# A helical minibinder against an ACB domain-containing protein

The starting design is a 65-residue minibinder that lays two helices against its target, an ACB domain-containing protein from a viral metagenome.

Target sequence: MSTDINVIFNQAANDASKLVGKVNDDALLQVYGLYKQATVGDNNTEKPSFFNFKASKKWEAWDSLKGMSKLLAQGQYIKVIKDLIAKNNL

Starting design: MSRRERLERIYERKRRAISRYYERQLRRVLREGGPDVEERIDEVADEAQNALASLRLDYFLKLSN

Computed backbone of the complex, before any changes:
Amino acid sequence: MSTDINVIFNQAANDASKLVGKVNDDALLQVYGLYKQATVGDNNTEKPSFFNFKASKKWEAWDSLKGMSKLLAQGQYIKVIKDLIAKNNL
Amino acid sequence: MSRRERLERIYERKRRAISRYYERQLRRVLREGGPDVEERIDEVADEAQNALASLRLDYFLKLSN
């Protein structure tokens, strides 16, 4: 019987709420970028103004994953969430 | 085409190739399933992360020269 990665991915996304306020901004940016790559695919949007620092960092985190398949991004997201939860005893 | 542009195109091509390879490995894991499927997903994801990190480092070192 095949396994539905969407179920595992959605569980990881639910668990990601446990990270809010518990991990540094670089970790949250990595999580955000993988989520967008997994759900949307390649970033084809225009880069925000560099004056909008937070939006620019989020955009860059997603853009850096261009070329990664949605499936692989799902796998990476699952792993990163699991690792961050374990690392932070959550 | 500039040296920077050539290096970027090579990097992007290799990154996509690595992504396709590990996508196939994940499809195999999911198709097989079983009680250890989440551990096997983690193993493939870890290997992919290491391969992509090595490629990124090589690219940045070439840009520095």

On binder helix 1, R15 and S19 hydrogen-bond to the target backbone between S64 and S69. Binder Y22, E23, L26 and R27 gather around target L71 and L72, and binder L30 meets target T3 and I5. Helix 2 runs past target I8, L72, Q76 and K79, with a salt bridge from binder D46 to that lysine.

All structures and binding outcomes described here are computed, and none has been measured. Each variant is built on and compared with the template, the best design up to that point.

## S19N and E47R

The predicted binding call for this pair is a loss. Binder S19 hydrogen-bonds to the backbone of target G67 and S69, whereas asparagine only rests against M68 and L72. Binder R15 also loses its bond to target S64. Position 47 makes no steady contact either way, so S19N is the likelier cause. The starting design remains the template.

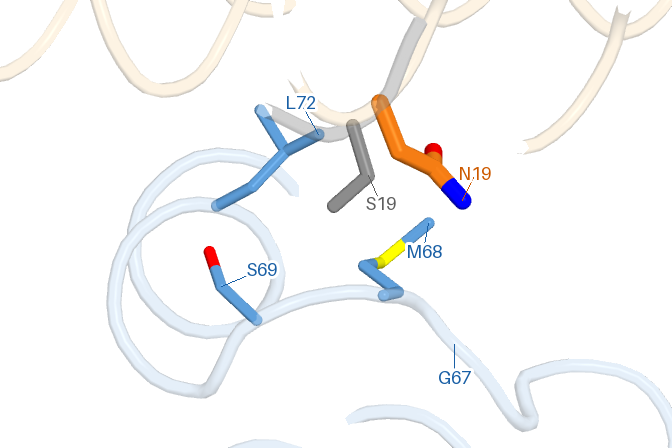
S19N beside target G67, M68, S69 and L72, with the old side chain gray, the new one orange and target residues blue. Only one of the repeated predictions is pictured each time, with dashes for its possible hydrogen bonds; the text counts only contacts that most of the models share.

## E38L and D42K

What these substitutions produce is tighter predicted binding. On helix 2, position 38 shifts from target I8 to K82. Binder D42 sits near the like-charged target D83, while its replacement lies against target K79. Relief of that repulsion plausibly helps, though neither substitution is tested alone. Binder R15 loses its bond to target S64 here too. Both substitutions enter the template.

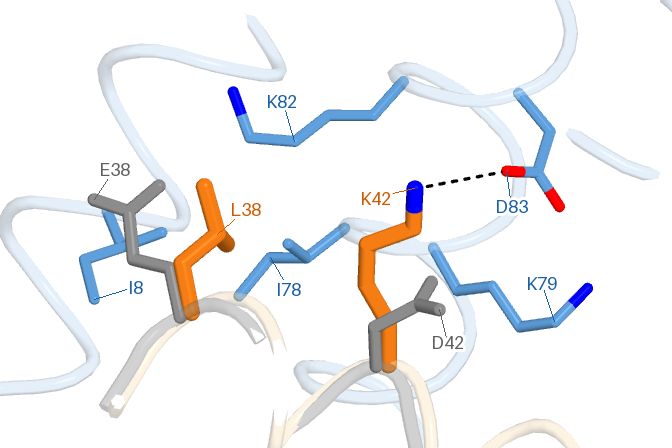
D42K and E38L with target I8, I78, K79, K82 and D83.

## R27V, L38F and D46S

This variant is predicted to lose a great deal of affinity and is dropped. Valine at 27 scarcely reaches target L71, and serine at 46 cannot keep the salt bridge to target K79. Phenylalanine at 38 adds target I8 and I78 to its K82 contact, which apparently does not make up for those losses.

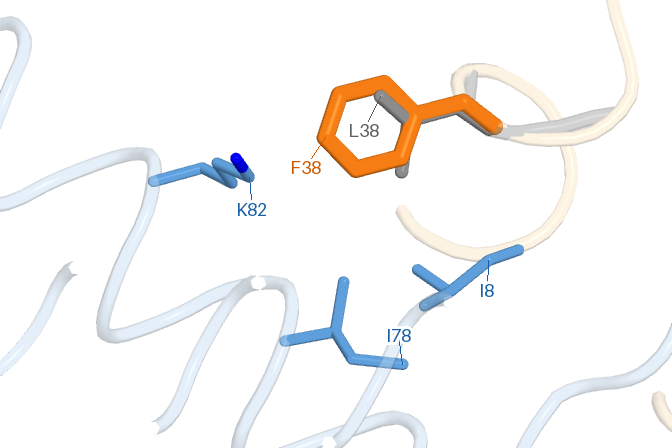
L38F with target I8, I78 and K82.

## Y22S

The computed call for Y22S is a loss. Both side chains touch target L72 from helix 1, and binder L26 now does too. A small polar serine probably covers that leucine less well than an aromatic ring does. The template keeps Y22.

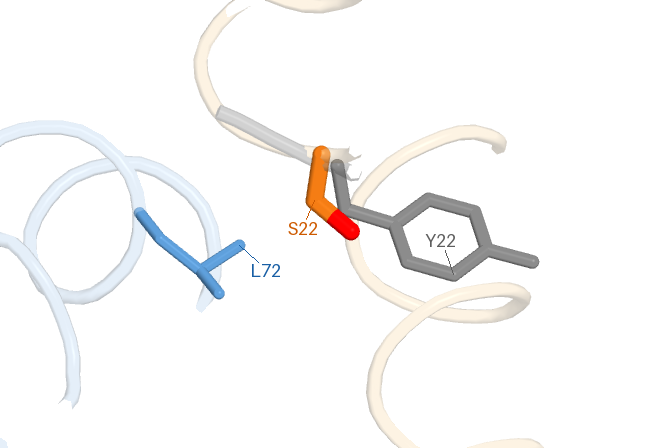
Y22S next to target L72.

## E23V and I41M

This pair produces much weaker predicted binding and is set aside. In the template, binder E23 lies against target S69 and L71, and binder I41 grazes target I8 and G75. The variant cannot be placed reliably on the target, so there are no new contacts to explain the result.

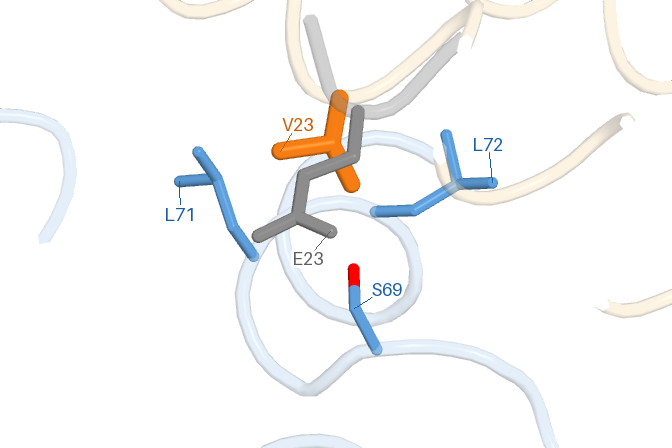
E23V with target S69, L71 and L72.

## S19D, E23H and R31M

This variant is expected to keep about the same affinity, so the template stands. Aspartate at 19 retains the bond to the target S69 backbone and adds one to its side chain. Histidine at 23 holds target L71 but leaves S69, and position 31 stays marginal. Binder R15 loses its bond to target K66, and binder Y22 leaves target L72. The gains and losses may cancel.

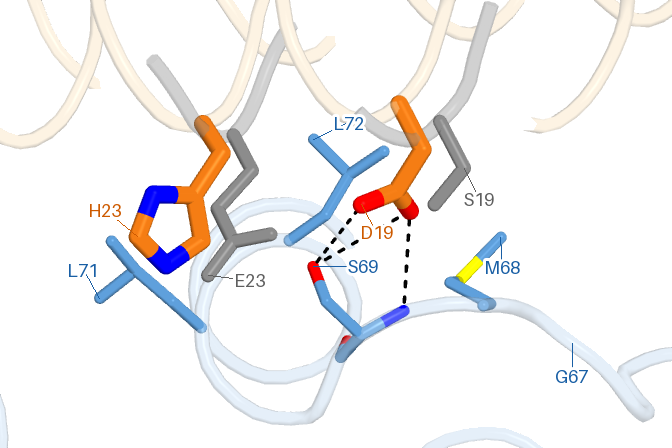
S19D and E23H with target G67, M68, S69, L71 and L72.

## R15K, L26F and L30G

The modelled call for these three is a loss, and the template is unchanged. Lysine at 15 preserves the bond to the target K66 backbone, and phenylalanine at 26 spreads from target L71 to L72 and G75. Glycine at 30 keeps its backbone bond to target T3 but has no side chain to cover T3 and I5. That missing cover may matter, although binder I41 gains contacts nearby and the substitutions cannot be separated here.

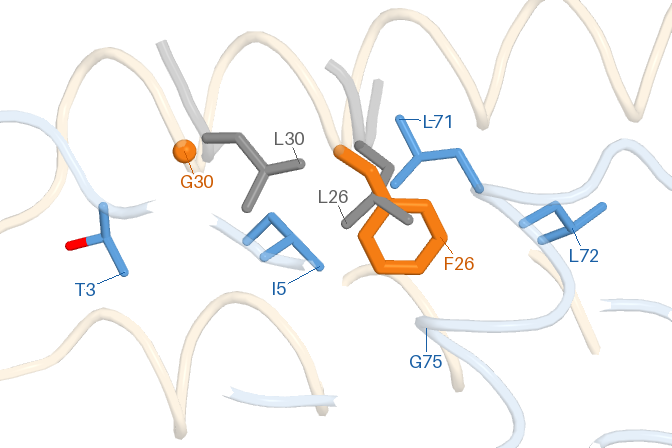
L26F and L30G with target T3, I5, L71, L72 and G75.

## S19Q

What S19Q produces is weaker predicted binding, so serine stays. Like asparagine, glutamine settles against target M68 and L72 and gives up the bond to the S69 backbone. Aspartate keeps that bond in a variant that holds level, which suggests that this loop rewards hydrogen bonding over extra packing.

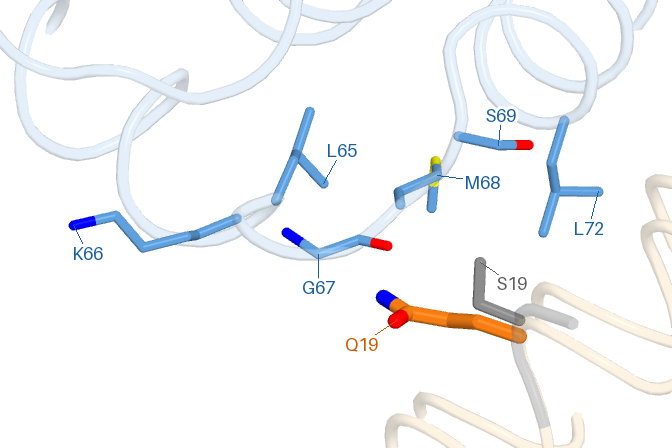
S19Q beside target L65 through S69 and L72.

## L30I and R31E

This variant loses predicted affinity and is not kept. Isoleucine at 30 touches target I5 and L71, but the backbone bond to target T3 is gone. Branching close to the backbone may seat this part of helix 1 differently. Position 31 also loses its faint contact with target M1 and S2.

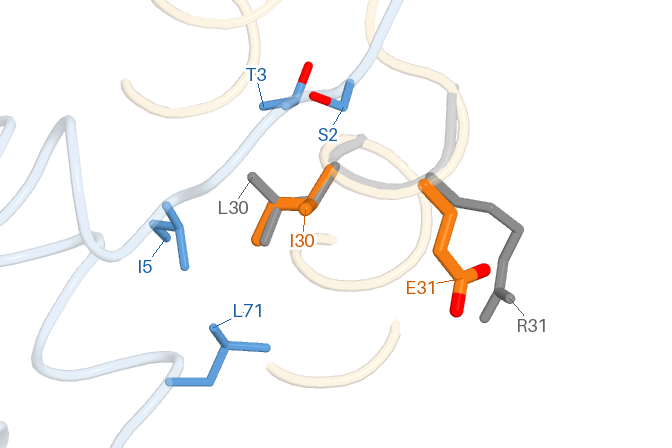
L30I and R31E with target S2, T3, I5 and L71.

## L30S and I41T

The predicted call for this pair is a large loss, and neither is retained. Serine at 30 still touches target I5 but loses both packing and the backbone bond at target T3. Position 41 remains in only glancing contact. Both substitutions put smaller, polar groups near hydrophobic target residues, which probably suits that surface poorly.

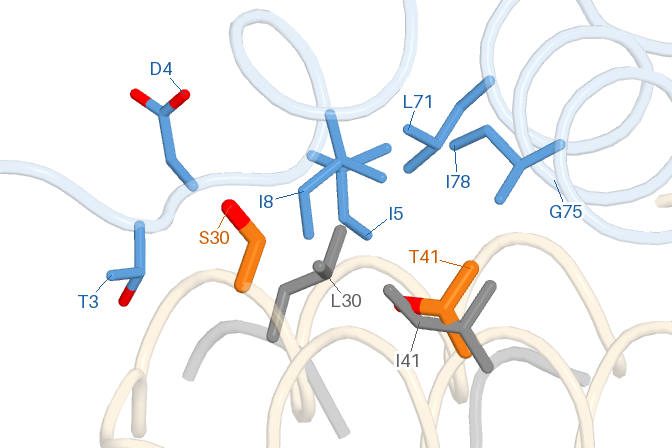
L30S and I41T with target T3, I5, I8, L71, G75 and I78.

## R27H, L30H and R31K

These substitutions produce far weaker computed binding and are discarded. Position 27 still meets target L71, while position 31 loses its slight contact. Histidine at 30 lies on target D4 and I5 without the T3 backbone bond, again suggesting that leucine fits this spot better.

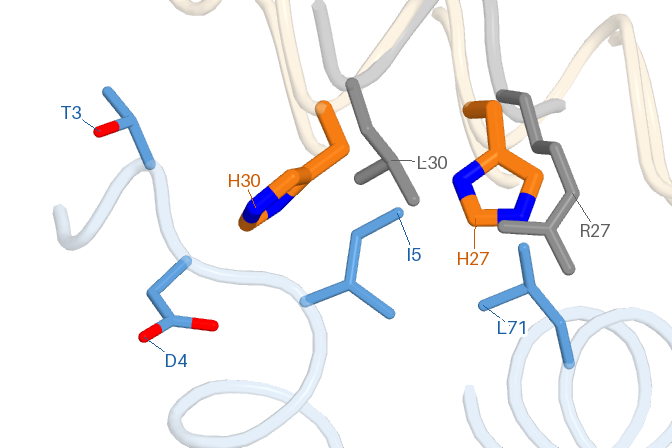
L30H and R27H with target T3, D4, I5 and L71.

## L26F

The L26F variant loses much of its predicted affinity, so leucine stays. The ring extends the contact from target L71 to L72 and G75, and the contacts alone do not explain the drop. Crowding is one possibility, and would fit the milder loss seen when L26F comes with R15K and the space-freeing L30G.

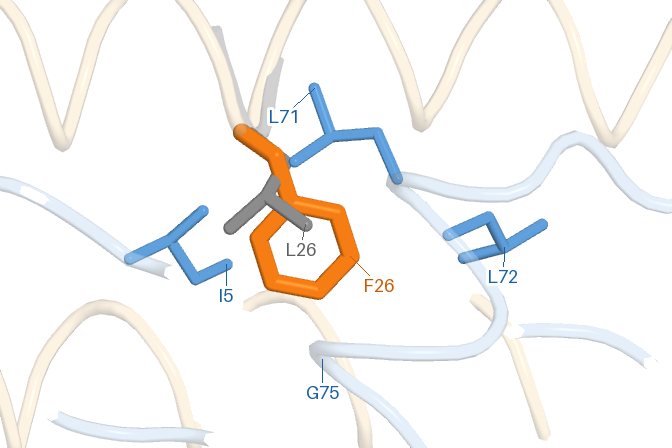
L26F with target I5, L71, L72 and G75.

## E32D, K42R and A45G

The modelled call here is a large loss, leaving the template as it is. Arginine at 42 adds contact with target K82 and a salt bridge to target D83, but binder L38 leaves K82. Position 32 loses a faint touch on target M1. Glycine at 45 keeps its backbone bond to target Q76 while giving up packing on Q76 and K79. Glycine also tends to destabilize helices, making A45G a plausible but unproven cause.

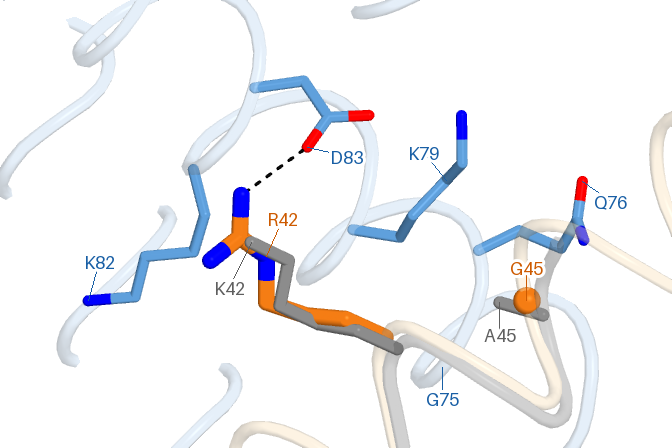
K42R and A45G with target G75, Q76, K79, K82 and D83.

## L26I, L30G and D46P

What this set produces is much weaker predicted binding, and it is dropped. No dependable bound arrangement emerges. The replaced residues normally cover target L71, T3 and I5 and form the salt bridge to target K79. Proline may also distort helix 2, but the blame cannot be divided.

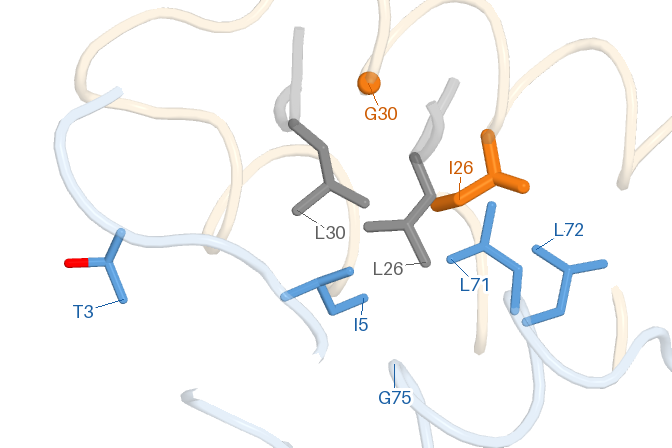
L26I and L30G with target T3, I5, L71, L72 and G75.

## A48S

The A48S variant gains predicted affinity and becomes the template. Serine keeps alanine's contact with target L72 and adds a hydrogen bond to target Q76, while binder A45 loses its own bond to that glutamine. Binder Q49 now rests on Q76, and binder R15 regains the target S64 backbone. A small hydroxyl side chain seems well suited to this border between hydrophobic and polar surface.

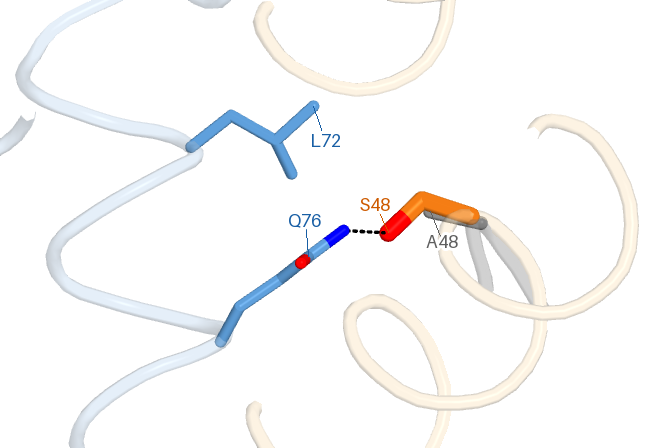
A48S with target L72 and Q76.

## L26I, V37S and L38Q

The computed call for this trio is a large loss, so it is not carried forward. Isoleucine at 26 adds target L72 to L71, serine at 37 reaches target T3, and glutamine at 38 touches target I8 and trades packing on K82 for a hydrogen bond. Binder R16 leaves target G67. These mostly added contacts do not explain the outcome, though exchanging two hydrophobic residues for polar ones may contribute.

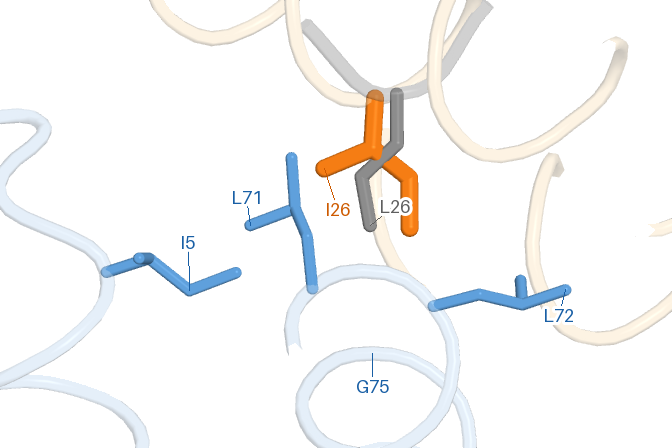
L26I with target I5, L71, L72 and G75.

## E8Y

E8Y leaves predicted binding essentially unaltered and is not adopted. Neither side chain at this helix 1 position makes steady contact with the target. Binder S19 loses its bond to the target G67 backbone at no apparent cost.

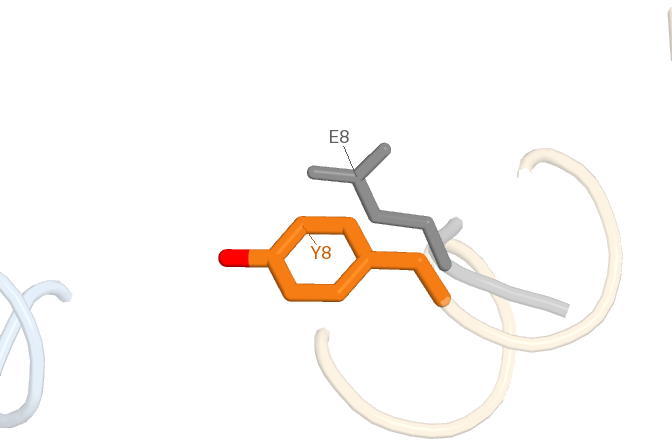
E8Y, with no target residue close enough to be drawn.

## R15K, E32H and Q49M

This variant is predicted to gain affinity, and all three substitutions are kept. Lysine at 15 preserves the backbone bonds to target S64 and K66, and histidine at 32 just brushes target M1. Binder S19 loses its bond to target G67. Where glutamine at 49 touches only target Q76, methionine also reaches K79 and V80. This broader nonpolar packing is the likeliest explanation, although Q49M is not tested alone.

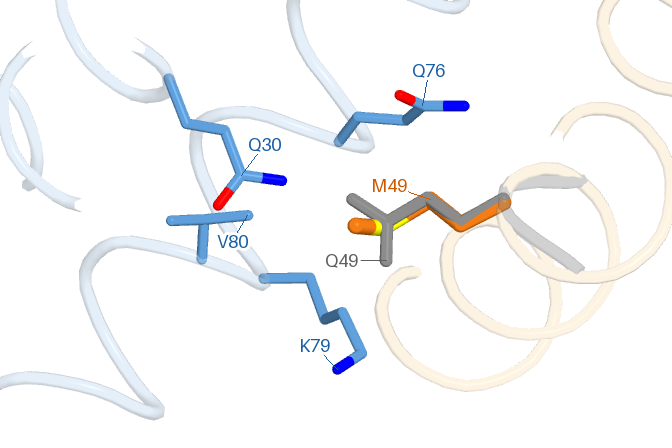
Q49M with target Q30, Q76, K79 and V80.

## The design with R15K, E32H, E38L, D42K, A48S and Q49M

The best design overall carries these six substitutions. It is predicted to bind far better than the starting design, with a confidently modelled interface.

Final design: MSRRERLERIYERKKRAISRYYERQLRRVLRHGGPDVLERIKEVADESMNALASLRLDYFLKLSN

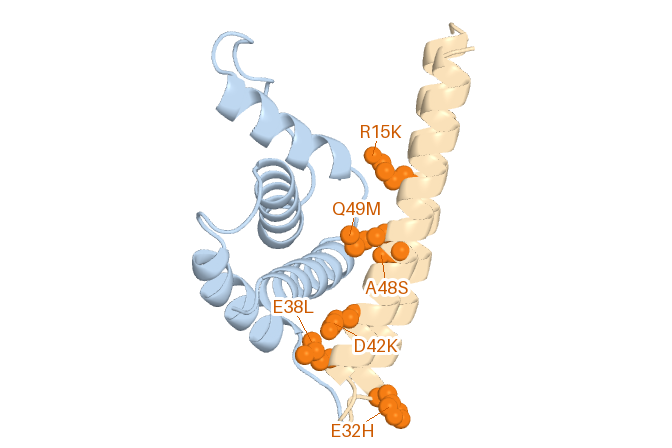
The whole final complex, with the target pale blue, the binder pale orange and side chains that differ from the start as orange spheres.

## What the target wants from a binder

On binder helix 1, the predictions favor hydrogen bonds to the target backbone from S64 to S69, supplied by lysine or arginine at 15 and serine, or possibly aspartate, at 19. They favor binder Y22, E23, L26 and R27 around target L71 and L72, and leucine at 30 against target T3 and I5. Every variant that replaces L26 or L30 fares worse, though only L26F is tested alone.

On helix 2, they favor leucine at 38 together with lysine at 42, which removes an acid beside target D83. Around target Q76, K79 and V80, the preferred binder set is alanine at 45 for close packing, aspartate at 46 for the salt bridge, serine at 48 for a hydrogen bond and methionine at 49 for nonpolar reach.

The predictions argue against amides at binder position 19, serine at 22 and phenylalanine at 26. Combined variants also caution against glycine or proline within helix 2 and polar replacements for hydrophobic interface residues. Additional contacts alone are a poor guide to predicted affinity on this surface.